# An antibody at the C-terminal end of a bacterial aminotransferase domain

The target, from an aminotransferase class I/class II domain-containing protein of Paucibacter sp. KCTC 42545: MADQLALAEFMRNGQFGLHLRRMRRLYRQRRDALVAALSAGVDASVATVHGGSAGMHLALRFEDARLDDVAISARALELGLIAPALSLLSIGPRAQPWRGLLLGYAQVPADQMPALVARLLSCLTTDTAPTAE

The starting antibody Fv: VH: QVQLQQSGTELKKPGASVKISCKATGYTILFHPMEWIKQRPGHGLEWIGEILPGDGKINYNENFKGKATFTANTSSNTVYMQLSSLTSEDSAVYYCARRYFLSRIGYWGQGTLVTVSA VL: DIVMTQSQKFMSTSVGDRVSVTCKASQNVGNRLAWYQEKPGQSPKTLIYSDTLRFSGVPDRFTGSASGTDFTLTITNVQSEDLAEYFCQQYNSRPYTFGGGTKLEIK

Co-folded model of the target and the binder:
Amino acid sequence: MADQLALAEFMRNGQFGLHLRRMRRLYRQRRDALVAALSAGVDASVATVHGGSAGMHLALRFEDARLDDVAISARALELGLIAPALSLLSIGPRAQPWRGLLLGYAQVPADQMPALVARLLSCLTTDTAPTAE
Amino acid sequence: QVQLQQSGTELKKPGASVKISCKATGYTILFHPMEWIKQRPGHGLEWIGEILPGDGKINYNENFKGKATFTANTSSNTVYMQLSSLTSEDSAVYYCARRYFLSRIGYWGQGTLVTVSA
Amino acid sequence: DIVMTQSQKFMSTSVGDRVSVTCKASQNVGNRLAWYQEKPGQSPKTLIYSDTLRFSGVPDRFTGSASGTDFTLTITNVQSEDLAEYFCQQYNSRPYTFGGGTKLEIK
């Protein structure tokens, strides 16, 4: 009862609206930093960025057929980066799911984005097992 | 257009050090490793190591640990290699090269000749 | 360290000929094999990467192939400007290592 009354008072006096506006500004700053770093580090023949108008994730879709998103996602995890493979999440058209990485930005300060993107993109440049295909 | 411009020829005495620069244009150095390669007549090409300036990660060939030191100035888009305690074995042409996705080298600097003589 | 061996240090050929430069890796390097061309007085240039893929601007008379740990750069219709030293490199495992080189002379 008291917790519900405190929440109701918080929402009624405009503090909830101020909190939401502050959080949207932070997420937009972090999203923009991620997009800027990806755009500077990768060209469209290698990968493209999708999403980001809502939610807290972007999709980095691999365009180069030689990039194995499951292997790259595993290497990213070894470096402390959680970037699930799009192909394992069935992102994209059912007939041809996208290969790529799902990138969360909500918990990454904007000023740290260049260093984290450099580490992430190193997973595309480091050693990997050859594809059997 | 990607270009890698290295500093000029160096003539040094044994025991000195030298710092070679590699300035990149046409891309930012933050997101791609810069490789350093030694070429000596009769010894072919040797990979010295790499630096990823955005992450700060450096990998040295074990044979060059303590000899070579990589640094970067991201505001000038320039990578450096310092060679310490020079000997005649360090006389060579040194190249910087950008390693791109799938670990291929795509672009090479023009090379820097270092000559070490008493 | 992975040793890359180019058994032929020198090769001689004539314009219009076909020549093959070979390279052997001491262990499996997957498809992480490149070929570089170094012309006299110039820095190296990338010819082939991923065993068989030509770098931008490389003529289709340069062809890379692989069988296990044996790699071949084939040059068909050899031209006078192909006078160069050719190096293989593995980039599968650090330290990345180069072959000793093969100097191609054009008669």

Antibody residues are marked HC (heavy chain) or LC (light chain) and numbered sequentially along each chain; unmarked residues are the target's. Initially, HC F31 lies on a helical patch that includes A37, A40, V117, A118 and L121, HC D55 pairs with R119, and CDR-H3 meets L124 and T125, where the target's tail begins.

All structures and effects on binding here are computed, not measured. Each trial modifies the best design so far, called the parent.

## The heavy-chain loops

Trial 1. Does HC P33F + HC K57R leave affinity unchanged?

Prediction: No, affinity increases. In CDR-H2, HC R57 hydrogen-bonds to S122, where lysine had no lasting partner. HC F33 grazes S122, as proline grazed T125. The pose shifts, bringing HC L102 against R75 but costing hydrogen bonds to G41 and D43. Arginine's reach may help, though neither substitution is tested alone. This variant becomes the parent.

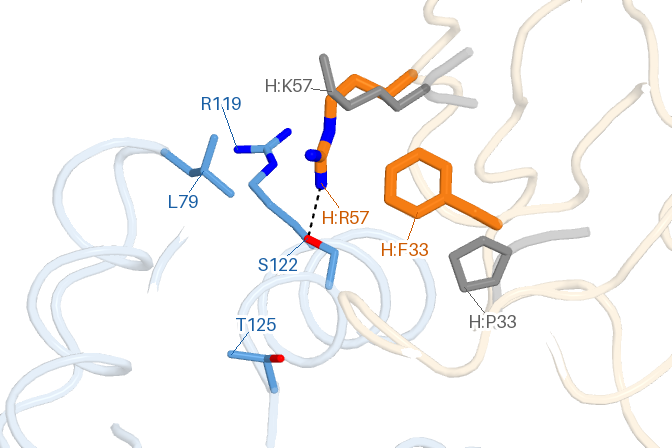
HC K57R + HC P33F near R119, S122 and T125, with old side chains gray, new ones orange and target residues blue. Only one of the repeated predictions is pictured each time, with dashes for its possible hydrogen bonds; the discussion ignores those that don't recur across predictions.

Trial 2. Should HC G54N + HC L102F bind worse than the parent?

Prediction: Yes, far worse. In the parent, HC G54 skims A115 and A118, while HC L102 rests against R75 and S122 and hydrogen-bonds through its backbone to L124 and T125. The variant cannot be placed reliably, so crowding at either position is only a possible cause.

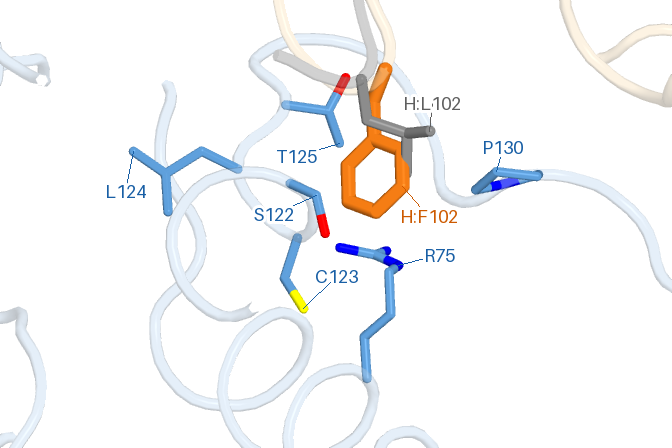
HC L102F overlaid on the parent's pose, near R75, S122 and L124.

Trial 3. Would HC L52W + HC L102Y tighten or loosen the grip?

Prediction: Loosen it greatly. Bulky aromatics replace the CDR-H2 leucine against A118 and the CDR-H3 leucine against R75 and S122. No dependable pose emerges; perhaps one or both rings are too large.

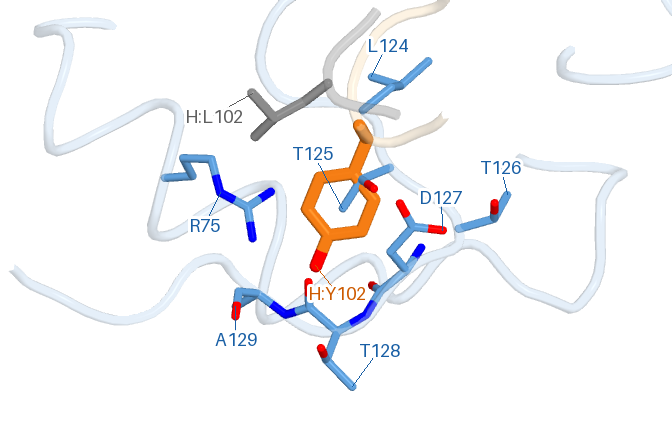
HC L102Y overlaid on the parent's pose, near R75, L124 and T125.

## The tail and the charged rim

Trial 4. What does LC R32Q + LC N92S do to affinity?

Prediction: Nothing meaningful. LC Q32 still touches D127 but lacks arginine's salt bridge to it and hydrogen bonds to T125 and T128. LC S92 gives up the hydrogen bond to T131. A new backbone bond between LC N31 and T128 may compensate, or these tail contacts may contribute little. The parent stays.

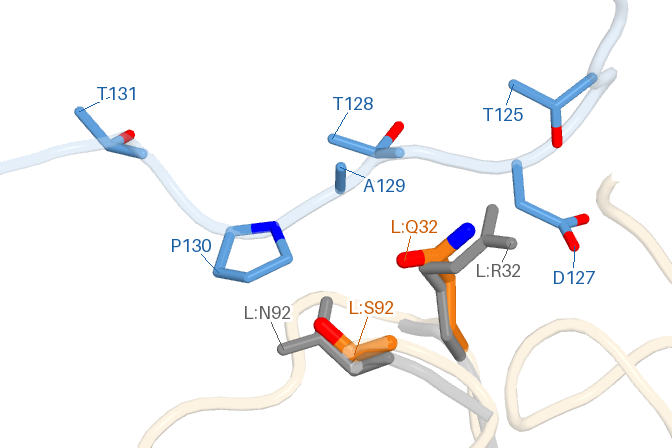
LC R32Q + LC N92S beside T125, D127, P130 and T131.

Trial 5. Is HC D55K + LC G30W expected to keep, gain or lose binding?

Prediction: It is likely to lose a great deal. Reversing the charge at HC 55 removes the salt bridge to R119, and in a different pose the lysine only brushes L79 and S122. LC W30 finds no stable partner, where glycine skimmed T128. Repulsion from R119 is plausible, but the tryptophan may share responsibility.

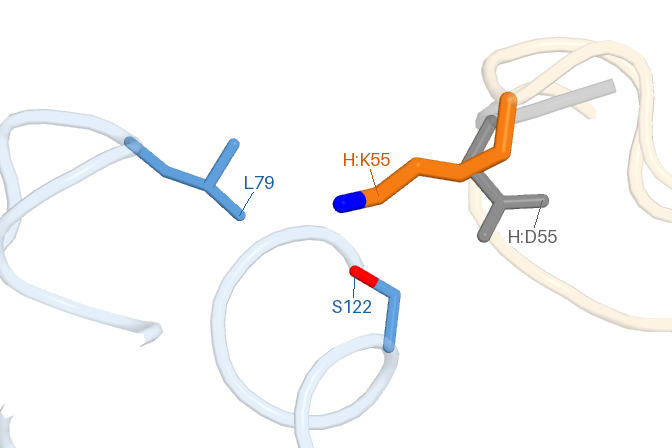
HC D55K near L79 and S122, with the parent overlaid on the new pose.

Trial 6. Does HC T28N + LC N92D leave affinity intact?

Prediction: Yes, it is about the same. HC N28 loses threonine's contact with A40. The antibody sits differently, with LC D92 forming a salt bridge to R66 in place of asparagine's hydrogen bond to T131. Gains and losses may cancel, and the parent is retained.

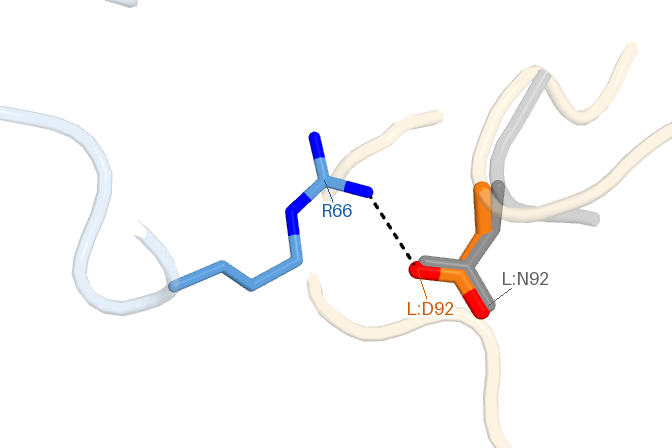
LC N92D beside R66, with the parent overlaid on the new pose.

## CDR-H1 and the light-chain edge

Trial 7. Should HC F31Y + LC L53K bind worse than the parent?

Prediction: Yes, much worse. HC F31 nestles among A37, A40, G41, P114, V117, A118 and L121, a nonpolar setting where tyrosine's hydroxyl could be costly to bury. LC K53 adds positive charge where leucine grazed R66. Either could hurt, and there is no trustworthy pose to settle it.

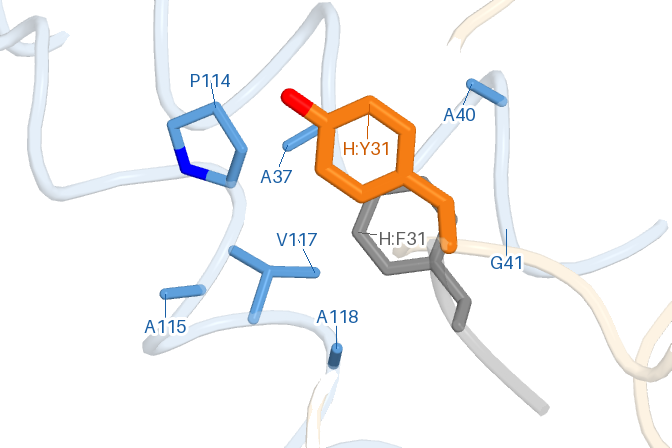
HC F31Y among A37, A40, G41, V117 and A118.

Trial 8. Would HC L30F + LC N92Q tighten or loosen the grip?

Prediction: Probably neither. HC F30 lies against P114, A115 and A118, a surface leucine hardly reached. However, LC Q92 loses the T131 hydrogen bond, and HC L102 trades R75 for R66 and drops its backbone bond to T125. These changes may offset the added packing. Neither substitution is kept here.

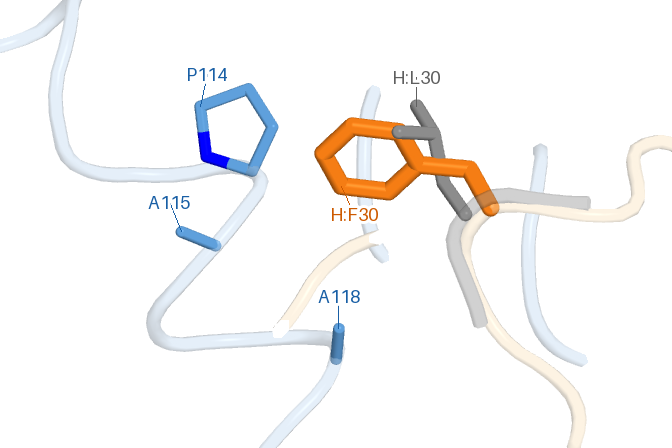
HC L30F beside P114, A115 and A118.

Trial 9. What does LC Y49E + LC N92I do to affinity?

Prediction: Affinity holds steady. In the framework, LC E49 turns a glancing contact with R66 into a salt bridge. LC I92 leans on P130 instead of bonding to T131. The pose shifts, and HC L102 again loses R75 and its T125 bond, possibly cancelling any gain. The parent stays.

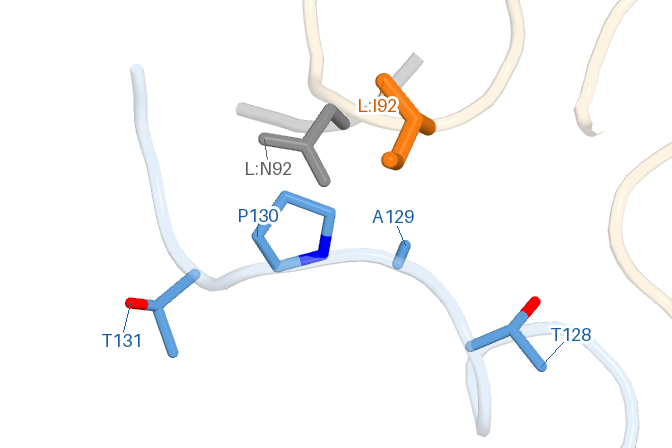
LC N92I near T128, A129, P130 and T131.

## CDR-H3 and its surroundings

Trial 10. Is HC L30F + HC L102H expected to keep, gain or lose binding?

Prediction: It is likely to gain. HC F30 again covers P114, A115 and A118. HC H102 preserves the backbone bonds to L124 and T125, fits against R75, C123 and T125, and adds a hydrogen bond to R75 that leucine's side chain cannot make. Nearby, HC R104 gains a bond to T126.

HC L30F brought no net gain in trial 8, which hints that the compact, polar histidine matters, although neither trial isolates a substitution. Both enter the new parent.

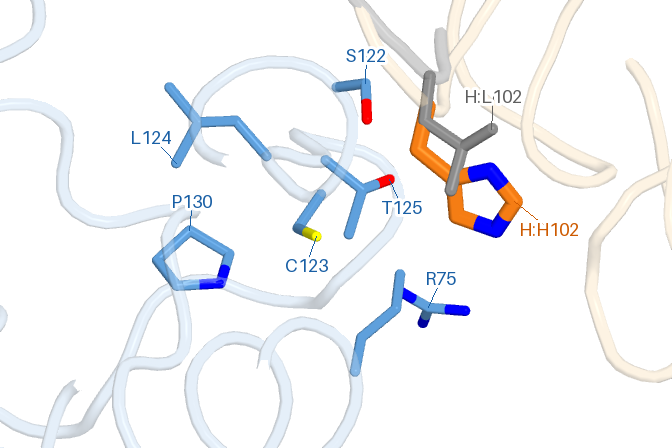
HC L102H among R75, C123, L124 and T125.

Trial 11. Does HC S103K + LC Y49P leave affinity intact?

Prediction: No, it drops sharply. HC S103 hydrogen-bonds to T126 and D127, whereas the longer lysine merely brushes D64 and R66. LC P49 loses the hydrogen bond that tyrosine makes to R66 in this parent. The pose shifts and HC H102 loses its packing against R75, suggesting that the disruption spreads along CDR-H3.

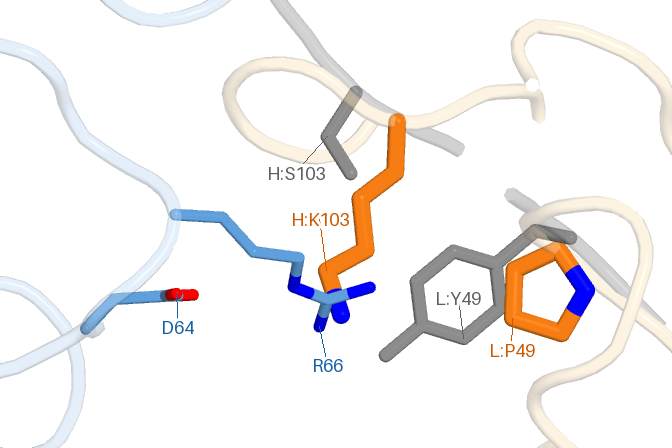
HC S103K + LC Y49P near D64 and R66, with the parent overlaid on the new pose.

## The helical patch and neighboring loops

Trial 12. Should HC F31I + LC N31D bind worse than the parent?

Prediction: Yes, by a wide margin. No convincing pose is found. Branched isoleucine may fail to cover the patch around A37 and L121 as the flat ring does. Meanwhile, LC D31 puts negative charge beside acidic D127, whose backbone the asparagine bonded.

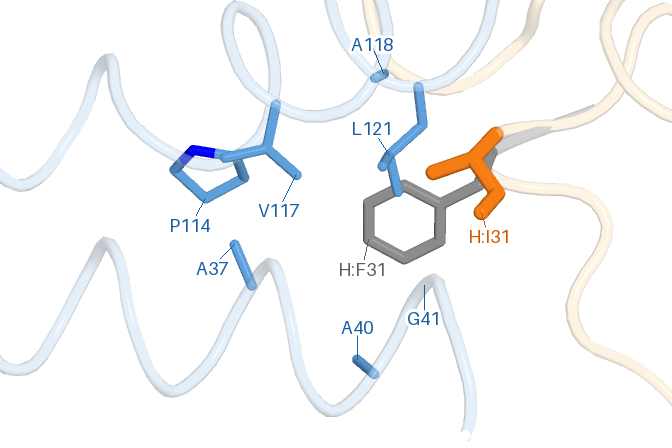
HC F31I overlaid on the parent's pose, among A37, A40, V117 and L121.

Trial 13. Would HC F31R + HC G54L tighten or loosen the grip?

Prediction: Loosen it severely. Arginine brings charge to phenylalanine's nonpolar patch, and leucine adds bulk where glycine skimmed A115 and A118. Both seem poor fits, but the pose is too uncertain to separate their effects.

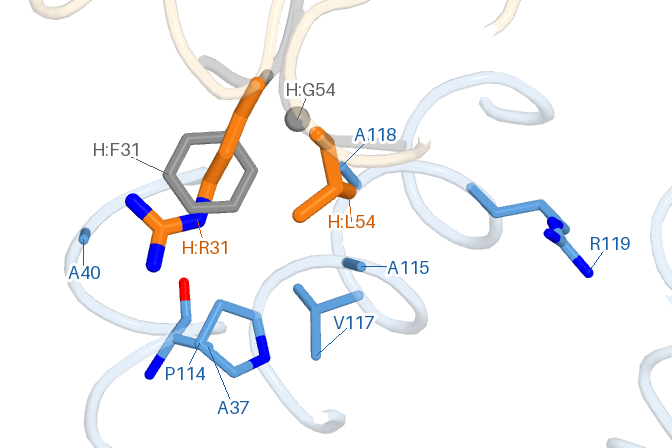
HC F31R + HC G54L overlaid on the parent's pose, near A37, A40, A115 and A118.

Trial 14. What does HC F30T + LC N31I do to affinity?

Prediction: Lowers it. The smaller HC T30 scarcely reaches P114 and A118, which phenylalanine covered. LC I31 touches D127 and T128, but its side chain cannot replace asparagine's hydrogen bond to the D127 backbone. LC S50 also loses its bond there. Lost packing and lost hydrogen bonds may both contribute.

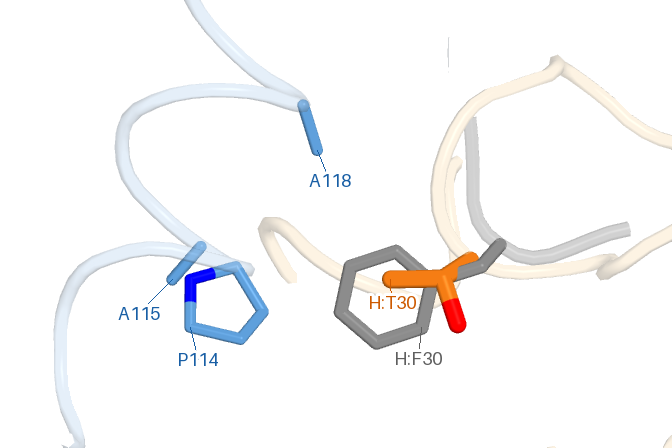
HC F30T beside P114, A115 and A118.

Trial 15. Is HC Y100R + LC L53A expected to keep, gain or lose binding?

Prediction: It is likely to lose binding. HC Y100 only grazes V46 and T126, as arginine does D43 and V46, and LC A53 loses a faint touch on T126. These contacts explain little. The cost may be indirect, since HC H102 stops packing against R75 and HC R104 loses its T126 bond.

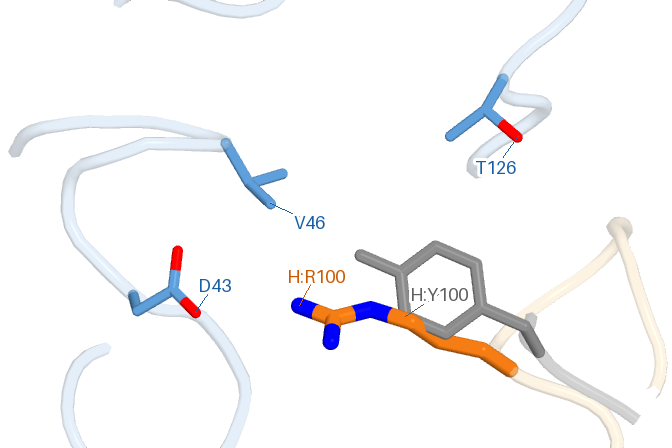
HC Y100R near D43, V46 and T126.

## The whole interface

The best design comes from trial 10 and carries HC L30F + HC P33F + HC K57R + HC L102H. It is predicted to bind far better than the starting antibody.

Its sequence: VH: QVQLQQSGTELKKPGASVKISCKATGYTIFFHFMEWIKQRPGHGLEWIGEILPGDGRINYNENFKGKATFTANTSSNTVYMQLSSLTSEDSAVYYCARRYFHSRIGYWGQGTLVTVSA VL: DIVMTQSQKFMSTSVGDRVSVTCKASQNVGNRLAWYQEKPGQSPKTLIYSDTLRFSGVPDRFTGSASGTDFTLTITNVQSEDLAEYFCQQYNSRPYTFGGGTKLEIK

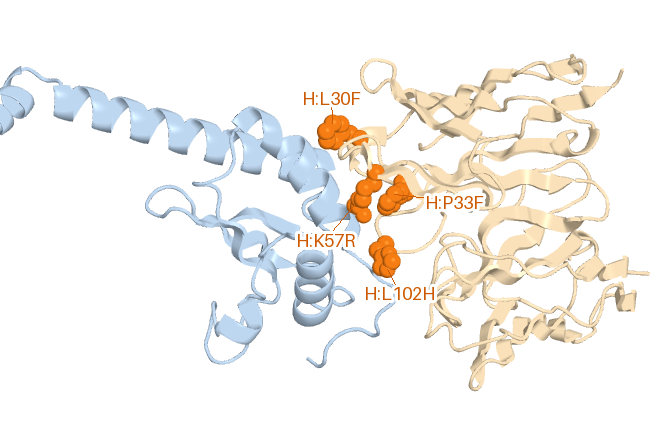
The final complex, with the target pale blue, the antibody pale orange and side chains changed from the start as orange spheres.

On the helices, the predictions favor nonpolar rings: HC F31 among A37, A40, V117 and L121, and HC F30 over P114, A115 and A118. Alongside, they favor acidic HC D55 facing R119 and long, polar HC R57 reaching S122.

Toward the tail, they favor hydrophobic HC F101 against L121 and L124, compact HC H102 bonding to R75, and small hydrogen-bonding residues at HC 103 and LC 31 near D127. LC 92 appears tolerant of varied chemistry.

Because substitutions came in pairs, the cautions are inferences. The predictions argue against replacing HC F31, enlarging HC G54, placing phenylalanine or tyrosine at HC 102, or putting lysine at HC 55 or HC 103.